# Minibinder variants against an antibiotic biosynthesis monooxygenase

The target was the antibiotic biosynthesis monooxygenase from Actinomycetes.

Target sequence: MSSGPTAHASVLRHKAVPGRRDQLIEAWRRNMPEAVTDNDGHVAYVLCASFADPDELLIFQHYRSAADAQRFLGNPAYLKYLEESRDLLAGPPEVEPVEPLWSKGPVQDTVGPLNP

Starting binder sequence: SDERKKQAIRFLNILFDGLIEVSKKLVKKLMGAHPKKVRKIEKELNAVEKDFNRRRKNIKAKEYKKFLQIYNDIGVLLWDLLKLQP

All structures and binding outcomes described here were computed, and none was measured.

1. Leu68Lys and Asp80Ser, both in the binder's helix 3, were together predicted to improve binding over the start. Leu68 had only grazed target Val95 and Pro97, whereas the positively charged lysine formed a salt bridge with target Glu96. Ser80 gave up a salt bridge to target Arg86, although binder Trp79 gained a hydrogen bond to that arginine's backbone. The new interactions may have outweighed the lost one. Both mutations were carried forward.

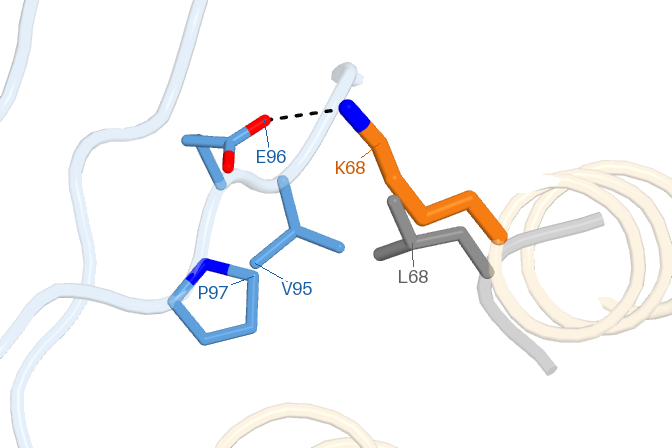
Leu68Lys beside target Val95, Glu96 and Pro97, with the old side chain gray, the new one orange and target residues blue. Throughout, dashed lines are the polar contacts of just the one model drawn; the description keeps to bonds found in a majority of the models.

2. Asn72Ser, in helix 3, scored about level with the best design so far. Either small polar side chain made only glancing contact with target Pro92. Hydrogen bonds from binder Trp79 and the binder's Leu82 backbone to target Arg86 disappeared at no evident cost. The mutation was not kept.

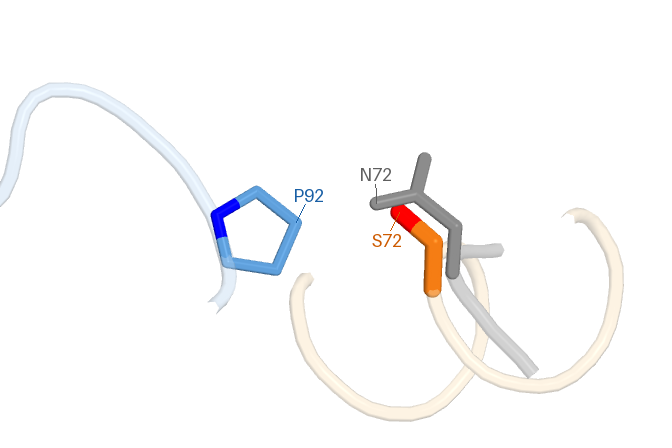
Asn72Ser next to target Pro92.

3. Ala8Phe in helix 1 and Leu82Phe in helix 3 were predicted to impair binding severely. Binder Ala8 had rested against target Pro97, and binder Leu82 against the target's own Leu82. Aromatic rings may have been too bulky at one or both sites, but the binder could not be placed reliably, so this remained a guess. Both were discarded.

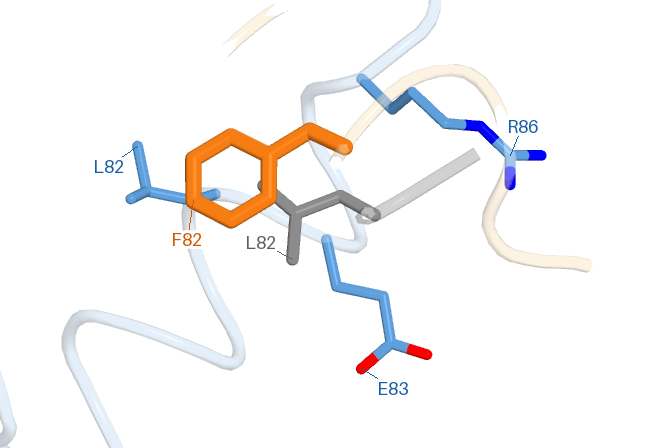
Binder Leu82Phe with target Leu82, Glu83 and Arg86.

4. With Leu15Gly in helix 1 and Gly75Lys in helix 3, the design scored below the best so far. Leu15 had lain against target Ala69 and Leu73, while glycine scarcely reached the latter. Lys75 only brushed target Leu12, Pro92 and Pro93. Binder Phe11 also lost target Ala69, and hydrogen bonds to target Arg86 vanished. Removing a hydrophobic side chain plausibly hurt, though neither mutation was tested alone. The pair was dropped.

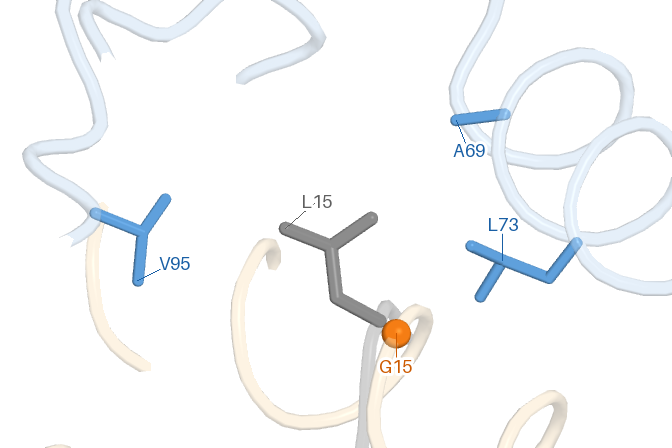
Leu15Gly with target Ala69, Leu73 and Val95.

5. Lys25Arg in helix 1 and Arg39Lys in helix 2 left predicted binding essentially unchanged. Both swaps preserved a positive charge, and neither position had a lasting contact with the target before or after. They were not adopted.

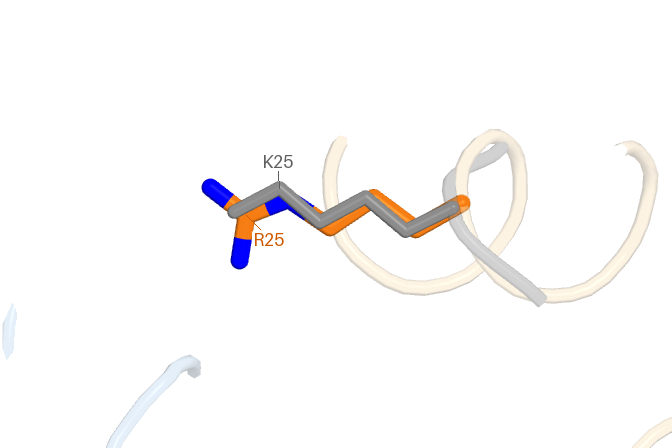
Lys25Arg, with no target residue near enough to draw.

6. Leu19Tyr in helix 1, paired with Lys68Asn in helix 3, was predicted to diminish binding. Leu19 had made a nonpolar contact with target Leu73, and neutral asparagine could not reproduce the salt bridge from Lys68 to target Glu96. The modelled complex was too uncertain to reveal the new contacts or which change mattered. Neither was kept.

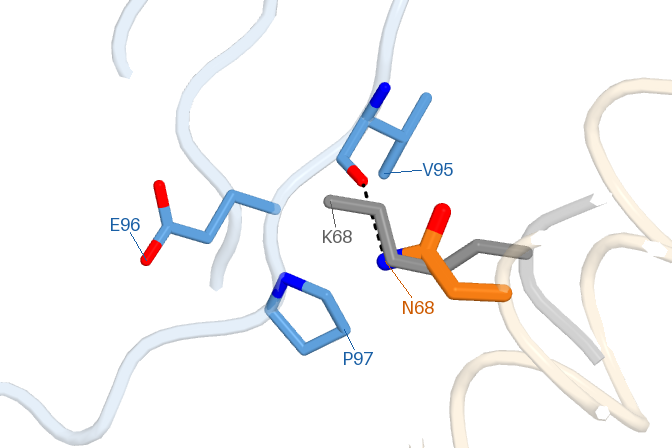
Lys68Asn near target Val95, Glu96 and Pro97.

7. The design carrying Leu12Met in helix 1 and Lys83Trp in helix 3 scored below the best so far. Leu12 had touched target Pro97, while Lys83 had lain along target Arg86 and paired with the negative charge of target Asp87. Tryptophan cannot form that salt bridge, which was one possible cause, but no dependable binding arrangement emerged. The mutations were set aside.

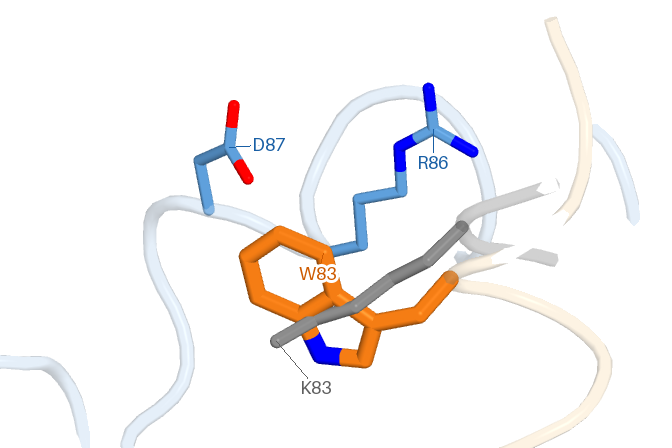
Lys83Trp beside target Arg86 and Asp87.

8. Trp79Met alone, in helix 3, was predicted to boost binding. Methionine retained the contacts with target Arg86, Leu89 and Pro92, but lost target Gly91 and the hydrogen bond to the target Arg86 backbone. Binder Leu82 also lost its backbone hydrogen bond, and binder Lys83 its salt bridge. These losses did not explain the gain; perhaps a slimmer, flexible side chain fitted the site more easily than a rigid ring. Met79 was carried forward.

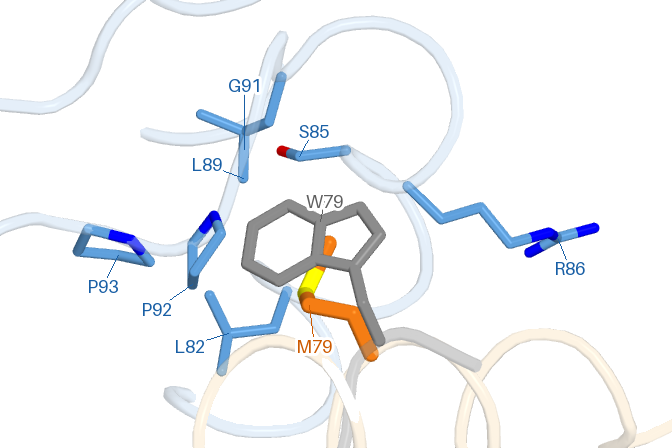
Trp79Met among target residues including Leu82, Arg86, Leu89, Gly91 and Pro92.

9. Arg4Gln and Leu19Phe, both in helix 1, scored on a par with the best design so far. Gln4 lost the salt bridge to target Glu99, while the larger Phe19 kept target Leu73 and reached target Tyr78. Binder Gln7 and Arg10 gained hydrogen bonds to target Ala7 and Ser2, respectively, and binder Phe11 lost target Ala9. Gains and losses may have cancelled, and neither mutation was retained.

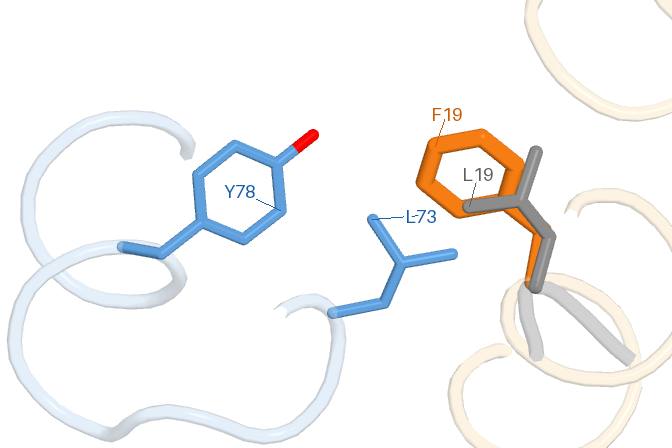
Leu19Phe with target Leu73 and Tyr78.

10. Combining Asp17Glu in helix 1 with Met79Trp in helix 3 was predicted to impair binding. Either acid at position 17 merely skimmed target Gln70. The restored tryptophan touched target Leu89, Gly91 and Pro92 but lacked methionine's contact with target Arg86, while binder Gln85 gained a hydrogen bond to target Glu83. The result agreed with the preference for methionine in design 8, and the pair was rejected.

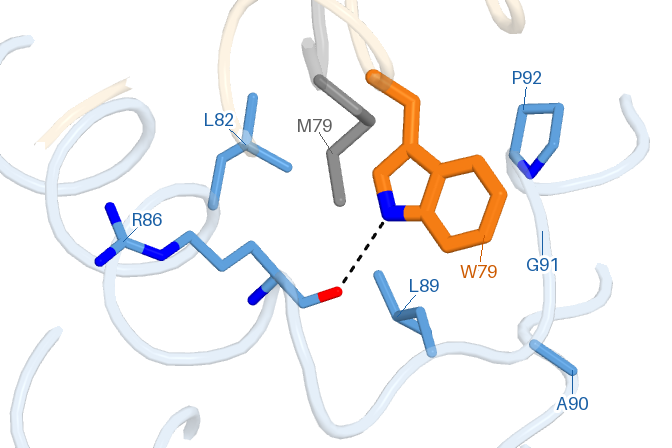
Met79Trp among target residues including Arg86, Leu89, Gly91 and Pro92.

11. Gly18Ser in helix 1 and Met79Val in helix 3 scored far below the best design so far. Ser18 added a hydrogen bond to the target Gln70 backbone and leaned on target Leu73. However, Val79 lost target Arg86 and Leu89 and hardly reached target Pro92, and binder Phe11 and Leu15 shed contacts with target alanines. Valine may have been too short, serine may have displaced helix 1, or both. Neither was kept.

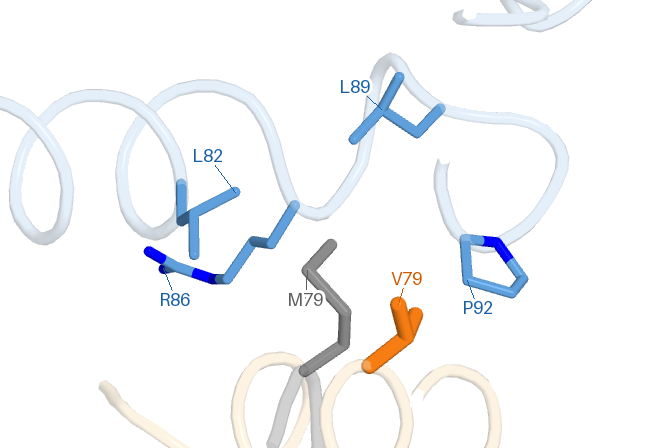
Met79Val with target Leu82, Arg86, Leu89 and Pro92.

12. Asn72Ser, this time with Gln85Val in the loop after helix 3, made little difference to predicted binding. Ser72 again only grazed target Pro92. Val85 sat closer against target Glu83 than glutamine had, and its backbone hydrogen-bonded to target Arg86. Binder Lys83 regained its salt bridge to target Asp87, while binder Phe11 lost target Ala7. The added contacts brought no clear benefit, and the mutations were left out.

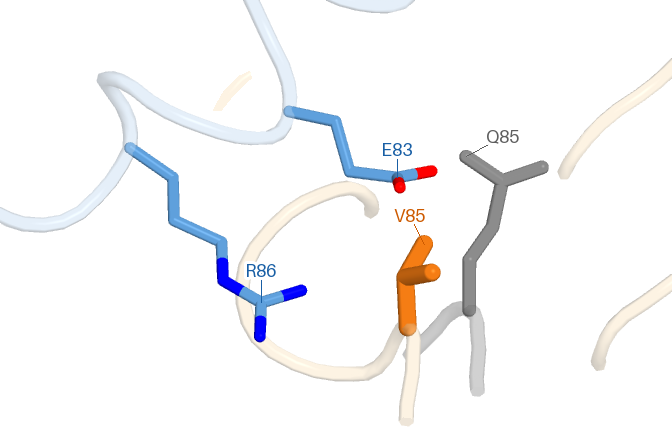
Gln85Val beside target Glu83 and Arg86.

13. Gln7Arg in helix 1 and Ser80Asp in helix 3 were predicted to improve binding. Gln7 had been in marginal contact with the target, but Arg7 formed a salt bridge with target Glu99, lay against target Pro5 and made a backbone-to-backbone hydrogen bond with target Ala7. Binder Arg10 also engaged target Gly4, Pro5 and Thr6. Position 80 had no persistent contact as either residue, which suggested, without isolating it, that the arginine mattered more. Both were carried forward.

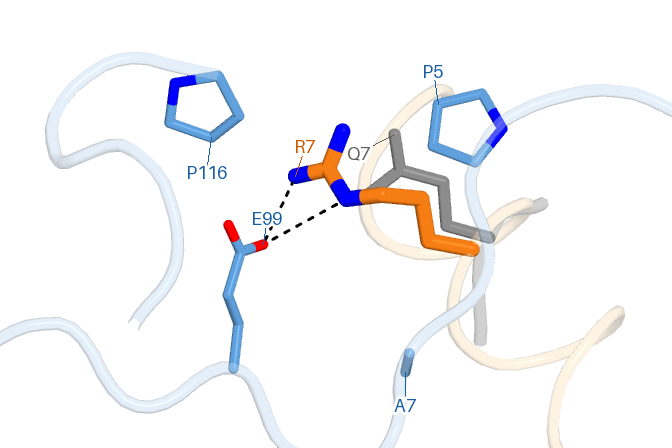
Gln7Arg with target Pro5, Ala7, Glu99 and Pro116.

14. Arg7Gln and Phe11Asp, both in helix 1, were predicted to diminish binding. Gln7 lost all of the arginine's contacts, and binder Arg10 let go of the target's N-terminal segment. Phe11 had spanned target Thr6, Ala7, His8, Ala66, Ala69 and Pro97, of which aspartate kept only His8 and Pro97. A short, charged group probably suited this largely nonpolar patch poorly, although either mutation could have contributed. Both were dropped.

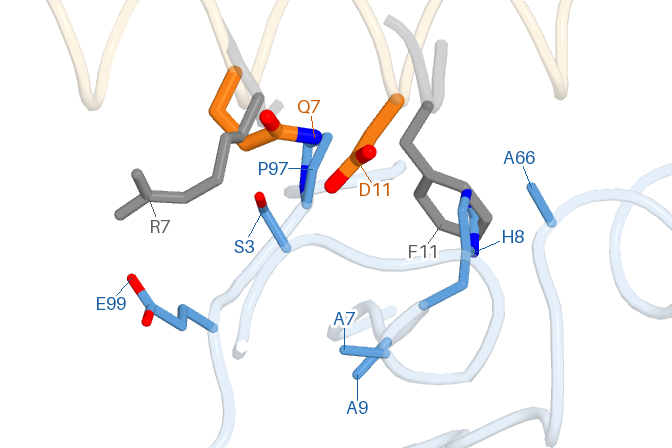
Phe11Asp and Arg7Gln near target residues including Ala7, His8, Ala66, Pro97 and Glu99.

15. Glu21Asn, in helix 1, scored much the same as the best design so far. Neither side chain engaged the target consistently. Elsewhere, the backbone of binder Ile14 gained a hydrogen bond to target Gln70, and binder Lys83 lost contact with target Arg86. Glu21 stayed.

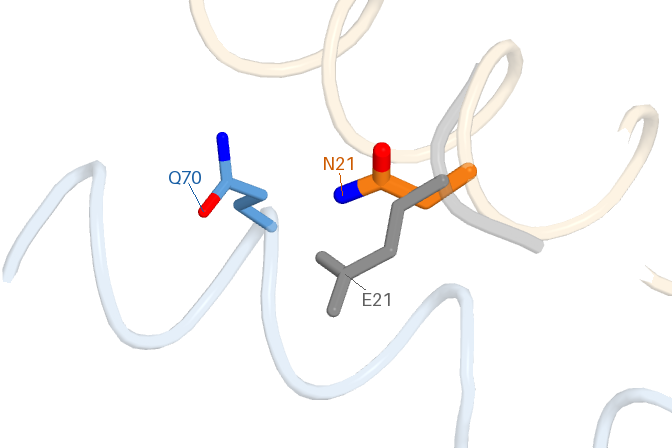
Glu21Asn near target Gln70.

16. Asn72Ser together with Gly75Met, both in helix 3, scored above the best design so far. The old residues had made only faint contacts around target Pro92. Ser72 now settled against it and hydrogen-bonded to the target Pro93 backbone, while Met75 reached target Leu82 and Pro93. Binder Leu12 and Tyr64 gained contacts along target Val95 to Pro97, although binder Met79 lost target Pro92. Since Asn72Ser alone had been neutral earlier, methionine may have filled a nonpolar gap and helped the serine engage. Both were carried forward.

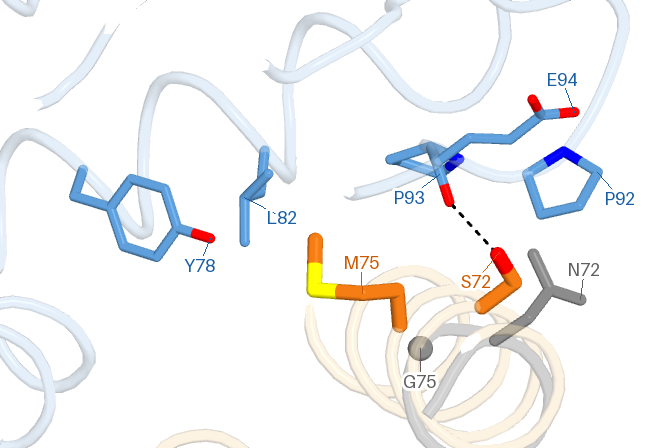
Asn72Ser and Gly75Met with target Tyr78, Leu82, Pro92, Pro93 and Glu94.

17. Leu12Met in helix 1 and Ser72Ile in helix 3 were predicted to impair binding. Met12 kept target Pro97 but lost target Val95. Ile72 touched target Pro92 and Glu94 but, having no hydroxyl, forfeited the hydrogen bond to the target Pro93 backbone. Other helix 3 contacts shifted as well. Either loss could have explained the result, and neither mutation was adopted.

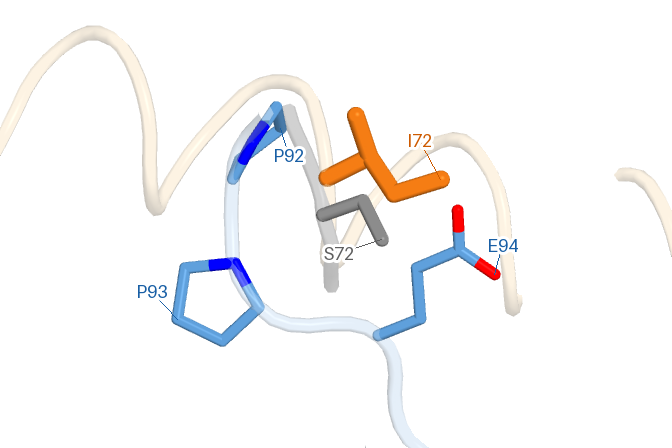
Ser72Ile beside target Pro92, Pro93 and Glu94.

18. With Met75Arg in helix 3 and Gln85Lys in the following loop, the design scored below the best so far. Arg75 kept target Pro93 and hydrogen-bonded to target His14, but lost target Leu82. Lys85 turned a hydrogen bond with target Glu83 into a salt bridge, yet sat near the like charge of target Lys80. Binder Arg7 and Arg10 also lost hydrogen bonds to the target backbone. Repulsion and lost contacts may have outweighed the new polar bonds, and the pair was not kept.

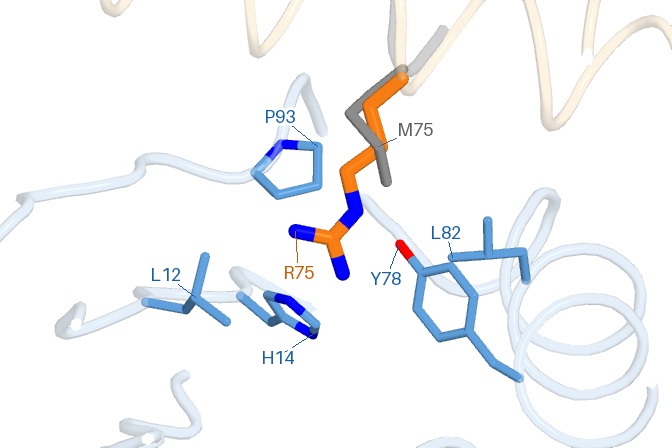
Met75Arg with target Leu12, His14, Tyr78, Leu82 and Pro93.

Design 16 was the best overall and scored far above the start, with a confidently predicted interface. It differed from the start by Gln7Arg, Leu68Lys, Asn72Ser, Gly75Met and Trp79Met, position 80 having returned to aspartate.

Final binder sequence: SDERKKRAIRFLNILFDGLIEVSKKLVKKLMGAHPKKVRKIEKELNAVEKDFNRRRKNIKAKEYKKFKQIYSDIMVLLMDLLKLQP

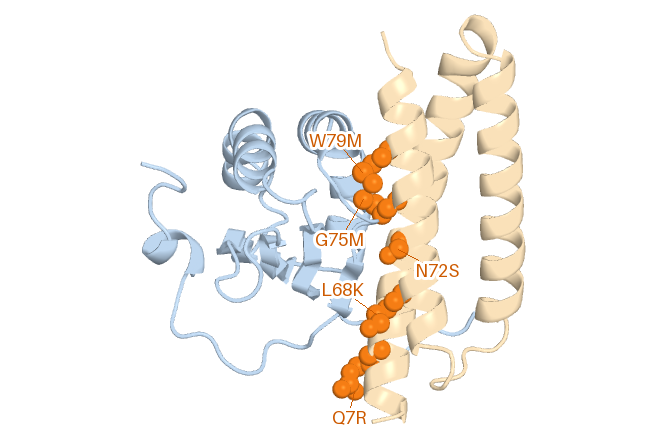
The final complex, with the target pale blue, the binder pale orange and side chains that differ from the start as orange spheres.

The predictions favored a nonpolar core shared between two binder helices. On helix 1, aromatic Phe11 and aliphatic Leu12, Leu15 and Leu19 covered target Ala66, Ala69, Leu73, Val95 and Pro97, with a small alanine at binder position 8. On helix 3, flexible methionines at 75 and 79 lay against the surface around target Leu82 and Pro93, beside a small hydrogen-bond donor, Ser72. Only the preference for methionine over tryptophan at 79 was isolated as a gain; the other gains came from paired mutations.

Around that core, the favored design matched charges: binder Arg7, Lys68 and Lys83 faced target Glu99, Glu96 and Asp87, and binder Asp80 paired with target Arg86. Binder positions 21, 25 and 39 tolerated the swaps tried. With the caveat that each came with a second mutation, the predictions argued against replacing Phe11 with an acid, stripping the side chain from Leu15, shortening Met79 to valine, placing aromatic rings at binder 8 and 82, putting isoleucine at 72 or a positive charge at 75, and removing the charge at 68 or 83.